The starting design is a 64-residue minibinder that lies with its first helix across a largely helical patch of its target, a DUF1330 domain-containing protein from Noviherbaspirillum pedocola.

Target: MPNAYVVGKISVKDERKWVEYRNQVPATIAPWGGEVVFRGKKASDFAKENPYTDIVVIRFPSIEAAKAWEASPAYQSIIPLRQEAAEVMLTAYQA

Starting binder: DPYLGLSDSQARRYVEVLEKVIAAGNPAARRMAEEFAESLEANIDKLSPEQREVLRKLKEILSR

This is the structural model for those sequences.
Amino acid sequence: MPNAYVVGKISVKDERKWVEYRNQVPATIAPWGGEVVFRGKKASDFAKENPYTDIVVIRFPSIEAAKAWEASPAYQSIIPLRQEAAEVMLTAYQA
Amino acid sequence: DPYLGLSDSQARRYVEVLEKVIAAGNPAARRMAEEFAESLEANIDKLSPEQREVLRKLKEILSR
């Protein structure tokens, strides 16, 4: 089964809440085989403007695992904190 | 309780994805379905009609 990648594009609103949220994410992805494989800050826009300044990429062993993670109670429960902390575009891609 | 905190639509969606992940052979998925069923069963007298249907579906999936 092909890996899936969840890409989060992030514009932080509240840094302390963002750290609090981010610190909880690893425990939510681990049961589904998820792994953070990249975190970064935008350095340049080469084509069209990307309004988000930060990126995270999470690899899952399948698209089904990524969807189960997103729907899980553990992740759903921290979404209110995420919404206070940042504007997030969260998208799953299948390899 | 994060399981009881799910809305009806969130609970339906989670059960649907759990069924697919179990069928795909994910090693953790069955345990996750068991945890959800256990939470609902522990609160059986307080379940909404949708939560009761979710519990019925979980038991069916777990019986496979």

Binder Tyr14 sits mid-interface, against target Trp32, Ala71, Ser72 and Pro73. To one side, the binder's N-terminal loop covers target Pro73. To the other, helix 1 runs on toward target Glu64 and Met1, while helix 2 meets the target loop bearing Pro31 and Trp32. The structures and binding effects here are all computed, so they are plausible estimates and not measurements.

## Step 1: R13L+A29P

Binder Arg13 forms a salt bridge with target Glu70 and leans on Ala71, while binder Ala29 grazes target Trp32. Relative to the starting design, R13L+A29P is likely very detrimental to binding. The variant has no reliable placement and is dropped. The missing salt bridge or a proline disturbing helix 2 could each be responsible.

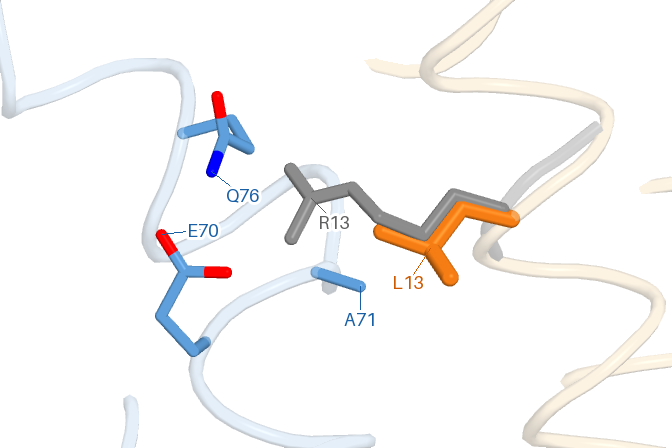
R13L beside target Glu70, Ala71 and Gln76, with the old side chain gray, the new one orange and target residues blue. These views use one predicted model apiece and draw its polar contacts as dashes; some don't hold up in repeat predictions, and the text doesn't count them.

## Step 2: L6M

Leu6, in the binder's opening loop, rests on target Pro73 and Gln76. Against the starting design, L6M likely ties on binding. Methionine keeps only Pro73, and binder Pro2 slips off that residue. Covering the proline ring may be enough here. Leucine stays.

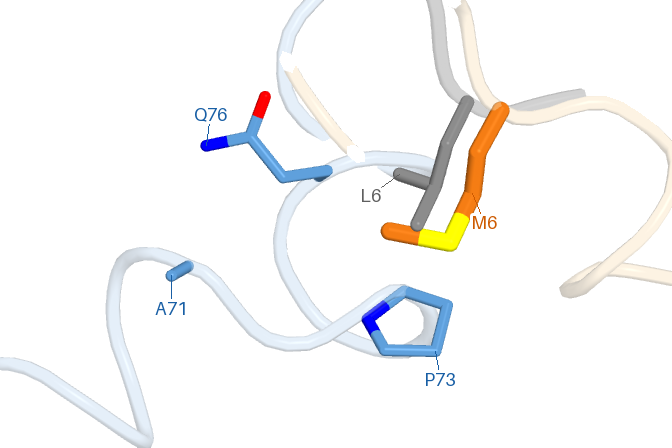
L6M with target Ala71, Pro73 and Gln76.

## Step 3: D1S+M32E

Binder Asp1 has no lasting target contact, while Met32 in helix 2 lies against target Pro31 and Trp32. With D1S+M32E, predicted affinity is gained, and both edits carry forward. Ser1 also stays free, Glu32 touches only target Trp32, and binder Pro2 leaves target Pro73. These contacts do not explain the gain, and neither edit can be credited alone.

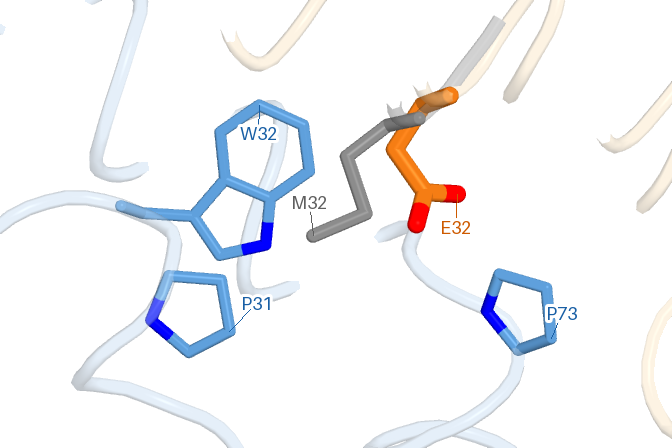
M32E with target Pro31, Trp32 and Pro73.

## Step 4: A28E

Ala28, in binder helix 2, just brushes target Pro31. Relative to the best design so far, A28E is likely detrimental to binding. Glutamate settles against Pro31, and binder Lys20 reaches target Glu64. Shielding a carboxylate from water beside a nonpolar ring may cost more than that packing returns, and the edit is dropped.

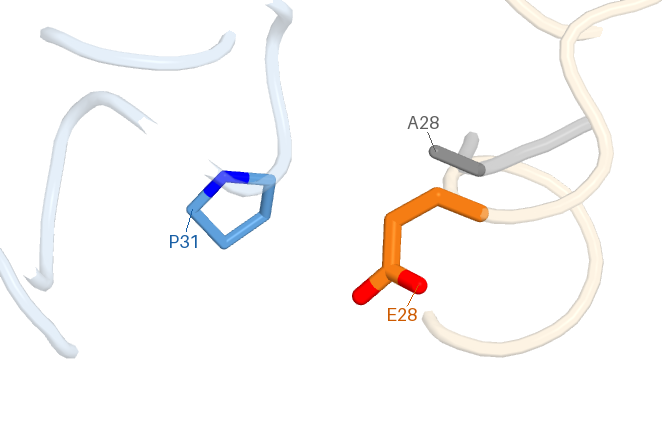
A28E beside target Pro31.

## Step 5: A24E

Ala24, at the far end of binder helix 1, initially touched target Met1 but now has no consistent partner. Against the best design so far, A24E likely wins on binding and is kept. Glutamate lies along target Met1 and Glu64 and hydrogen-bonds to Ser62. Binder Lys20 also gains target Glu64, and binder Val21 gains target Trp32, suggesting that the new bond anchors this end of the helix.

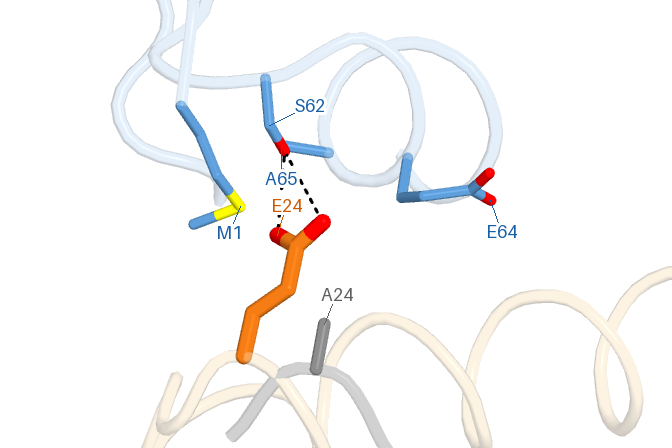
A24E with target Met1, Ser62, Glu64 and Ala65.

## Step 6: Y14L+E32L

Binder Tyr14 nestles among target Trp32, Ala71, Ser72 and Pro73, and binder Glu32 touches the same tryptophan. As a result of Y14L+E32L, much predicted affinity is lost. No dependable bound arrangement emerges, and the pair is discarded. Leucine probably cannot fill the space of the broad aromatic ring, though E32L may contribute.

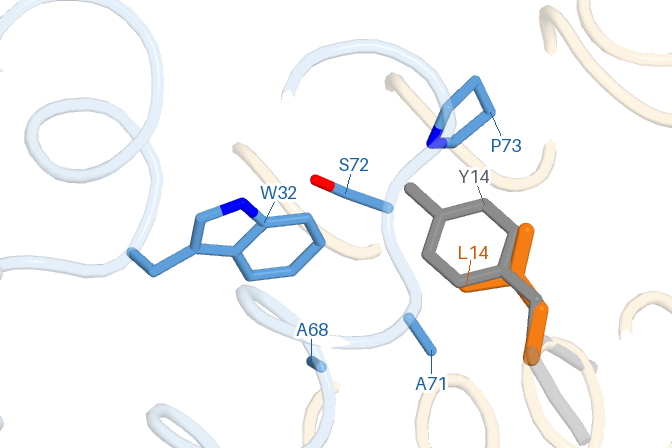
Y14L among target Trp32, Ala68, Ala71, Ser72 and Pro73.

## Step 7: L6P

Binder Leu6 still covers target Pro73 and Gln76. L6P is likely very detrimental to binding relative to the best design so far. The binder can no longer be placed with confidence, so leucine stays. Since methionine was tolerated, proline's short reach or constrained backbone is the probable trouble.

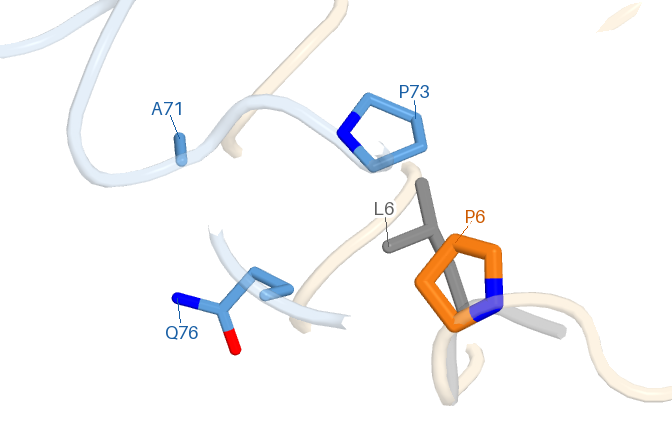
L6P near target Ala71, Pro73 and Gln76.

## Step 8: Y3R+Y14V

Binder Tyr3 and Tyr14 both touch target Pro73, with Tyr14 also meeting target Trp32, Ala71 and Ser72. Against the best design so far, Y3R+Y14V likely loses heavily on binding. It yields no convincing complex and is dropped. Stripping aromatic cover from Pro73 is a plausible cause, although Tyr14 again changes alongside another residue.

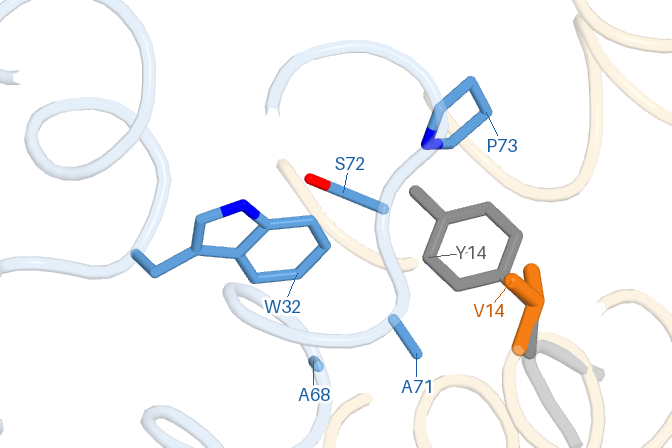
Y14V, laid onto the earlier design's pose, with target Trp32, Ala68, Ala71, Ser72 and Pro73.

## Step 9: E24S

Binder Glu24 hydrogen-bonds to target Ser62 and contacts Met1 and Glu64. With E24S, predicted affinity is lost, so glutamate remains. Serine finds no stable partner, presumably because it is too short. Binder Leu6, Arg13 and Lys20 also let go of target Gln76, Ala71 and Glu64, respectively.

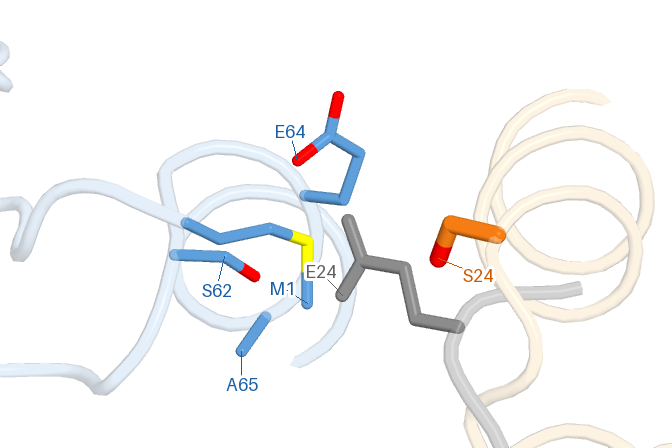
E24S with target Met1, Ser62, Glu64 and Ala65.

## Step 10: Q10T

Gln10, early in binder helix 1, hydrogen-bonds to target Gln76. Relative to the best design so far, Q10T is likely beneficial for binding, and it carries forward. Threonine trades that bond for packing against target Ala71 and Gln76, which may suit a compact side chain. Binder Arg13 leaves Ala71, but binder Pro2 regains target Pro73 and binder Asn26 hydrogen-bonds to the backbone of target Pro31.

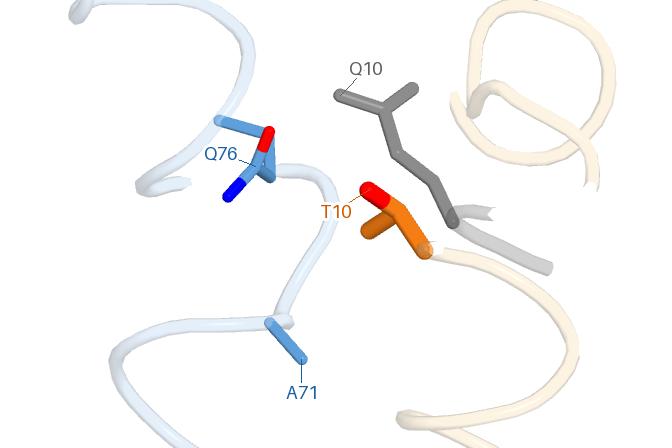
Q10T beside target Ala71 and Gln76.

## Step 11: A28T

Binder Ala28 now sits against target Pro31. Against the best design so far, A28T likely wins on binding and is adopted. Threonine hydrogen-bonds to the Pro31 backbone while touching both Pro31 and target Trp32. Unlike glutamate, it offers a neutral hydrogen-bond donor and a methyl group, which seem to match this loop's carbonyl and rings.

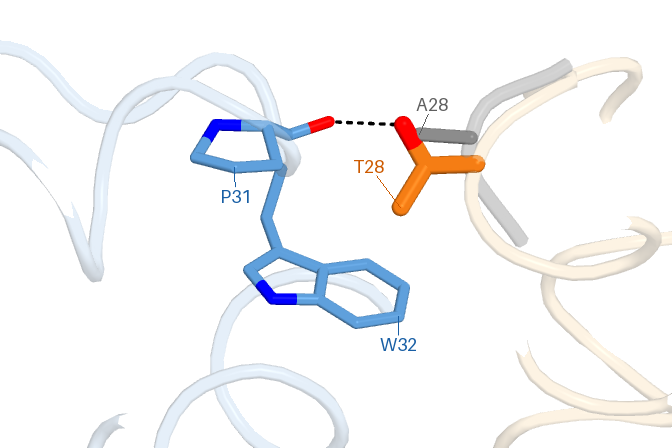
A28T with target Pro31 and Trp32.

## Step 12: E24R+A29E

Binder Glu24 touches target Met1 and bonds to Ser62, while binder Ala29 skims target Trp32. As a result of E24R+A29E, predicted affinity falls sharply, and neither edit is kept. Arg24 retains Met1 and forms a salt bridge with target Glu64, and Glu29 meets Trp32. However, the Ser62 bond goes, as do binder Thr28's bond to target Pro31 and the contacts of binder Tyr14 and Val21 with target Ala68 and Trp32. These losses may outweigh the new contacts, but the blame cannot be divided between the edits.

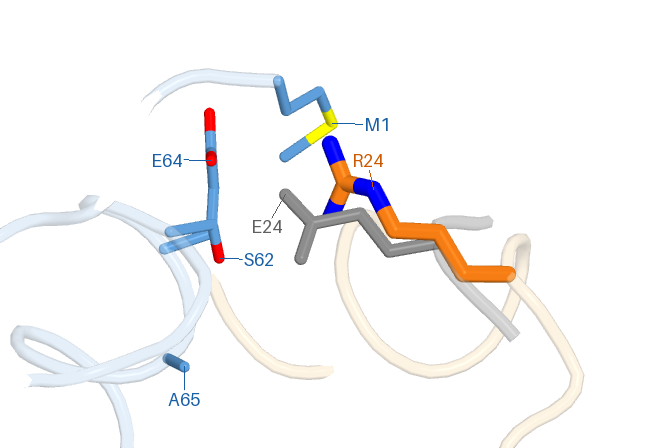
E24R with target Met1, Ser62, Glu64 and Ala65.

## Step 13: P2L

Pro2, near the binder's N-terminus, has only a glancing contact with target Pro73. Relative to the best design so far, P2L is likely neutral for binding. Leucine rests more fully on Pro73, and binder Glu24 regains target Glu64, but packing from a presumably mobile terminus may be worth little. Proline stays.

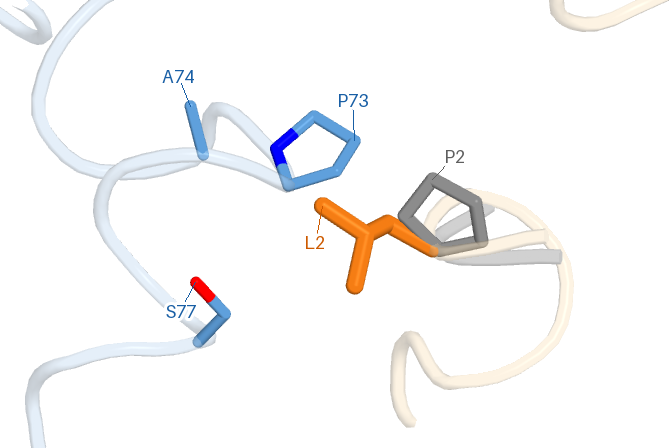
P2L near target Pro73, Ala74 and Ser77.

## Step 14: V17A

Val17, midway along binder helix 1, contacts target Lys67 and Ala68. Against the best design so far, V17A likely wins on binding and is kept. Alanine touches the same residues, so the contacts offer no explanation. It may let the helices sit closer, or simply favor helical structure more than valine does.

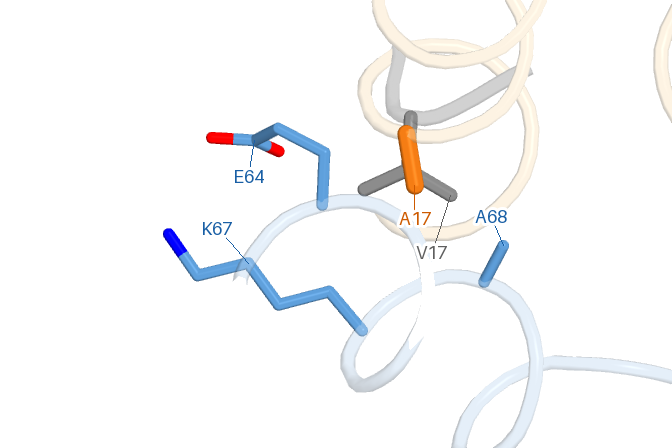
V17A with target Glu64, Lys67 and Ala68.

## Step 15: E24A

Binder Glu24 still holds target Met1 and Ser62. With E24A, a return to the starting residue, predicted affinity is lost. Alanine holds neither, and binder Asn26 loses its bond to target Pro31. Glutamate stays, apparently still useful as an anchor after the intervening edits.

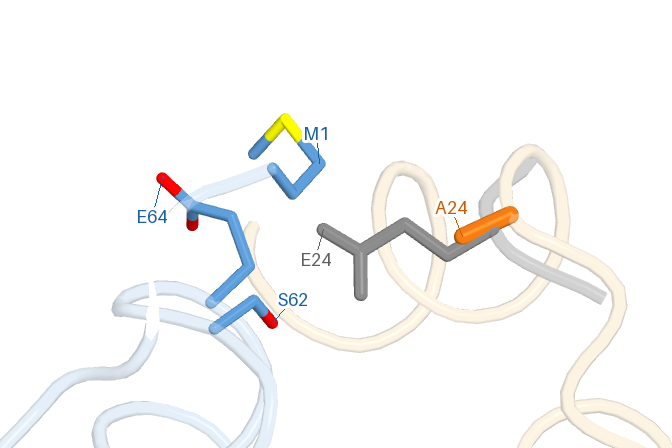
E24A with target Met1, Ser62 and Glu64.

## Step 16: R13I+N26M

Binder Arg13 pairs with target Glu70, and Asn26, in the loop after binder helix 1, bonds to the backbone of target Pro31. Relative to the best design so far, R13I+N26M is likely detrimental to binding and is set aside. Ile13 instead touches target Ala71, Met26 touches target Trp32, and binder Val21 loses that tryptophan. Nonpolar packing seems a poor exchange for the polar links, though either edit could dominate.

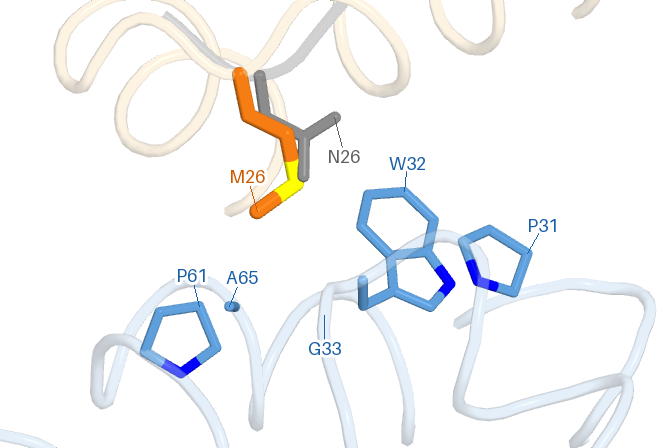
N26M with target Pro31, Trp32, Gly33, Pro61 and Ala65.

## Step 17: E24D

This edit shortens binder Glu24, the partner of target Met1 and Ser62, by one methylene. Against the best design so far, E24D likely loses on binding and is dropped. Aspartate keeps Met1 but misses Ser62 and sits near target Glu64, where the like charges probably repel. Binder Asn26 also loses its bond to target Pro31. Charge without reach appears insufficient.

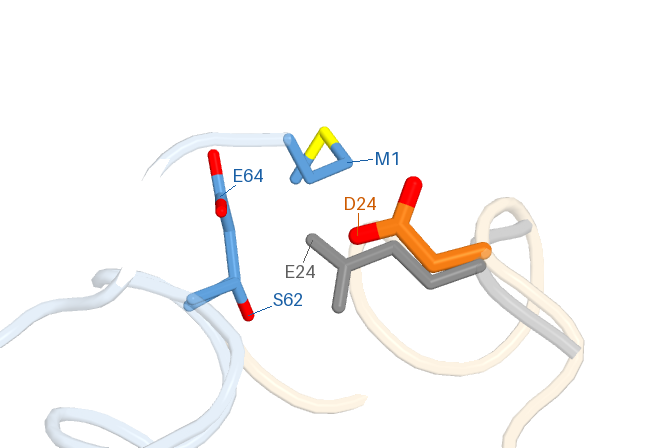
E24D beside target Met1, Ser62 and Glu64.

## Step 18: E24Y

Here an aromatic ring replaces binder Glu24 beside target Met1 and Ser62. As a result of E24Y, much predicted affinity is lost, and glutamate is retained. Tyrosine lies against target Met1 and Glu64 without bonding to Ser62, and binder Val21 comes off target Trp32. The ring's bulk may unseat this end of the helix.

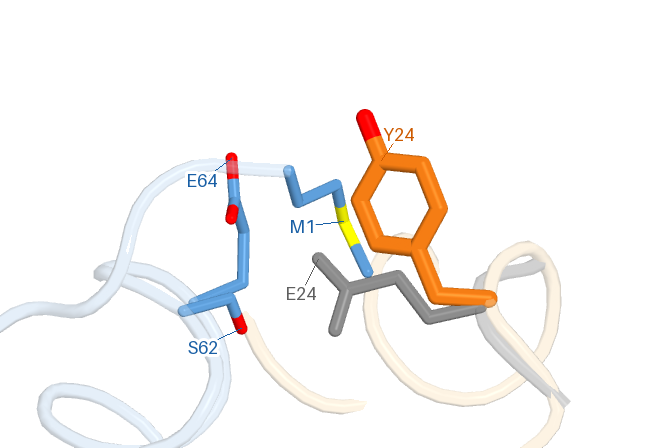
E24Y with target Met1, Ser62 and Glu64.

## The resulting design and what the target favors

The best design overall comes from step 14 and carries D1S+Q10T+V17A+A24E+A28T+M32E. It is predicted to bind far better than the start, with a confidently modelled interface.

Final binder: SPYLGLSDSTARRYVEALEKVIAEGNPTARREAEEFAESLEANIDKLSPEQREVLRKLKEILSR

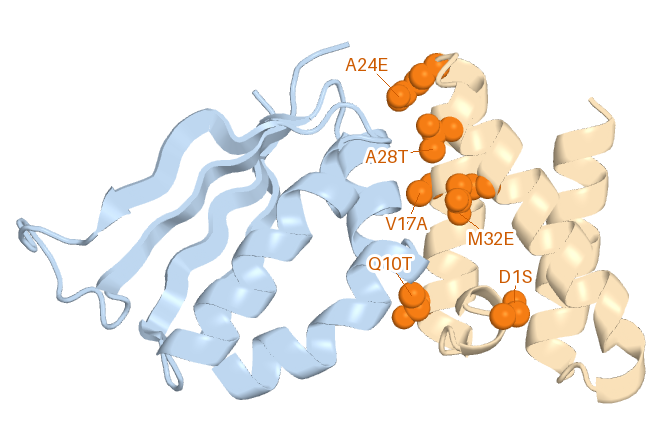
The whole final complex, with the target pale blue, the binder pale orange and side chains that differ from the start as orange spheres.

The predictions favor a nonpolar center over target Trp32 and Pro73, supplied by binder Tyr14 with Tyr3, Leu6, Leu18 and Val21 around it. An aromatic ring at binder position 14 looks important, though it was only replaced in paired edits, and position 6 accepts leucine or methionine. Against the target's helical surface, compact residues are preferred: threonine at binder position 10 and alanine at 17.

Around that center, the predictions favor polar side chains of suitable length. Binder Glu24 reaches target Ser62, which alanine, serine, aspartate, arginine and tyrosine all fail to do. Binder Asn26 and Thr28 bond to the backbone of target Pro31, and binder Arg13 pairs with target Glu70.

They argue against proline at binder position 6, glutamate at 28 and, less certainly, trading these polar links for extra packing.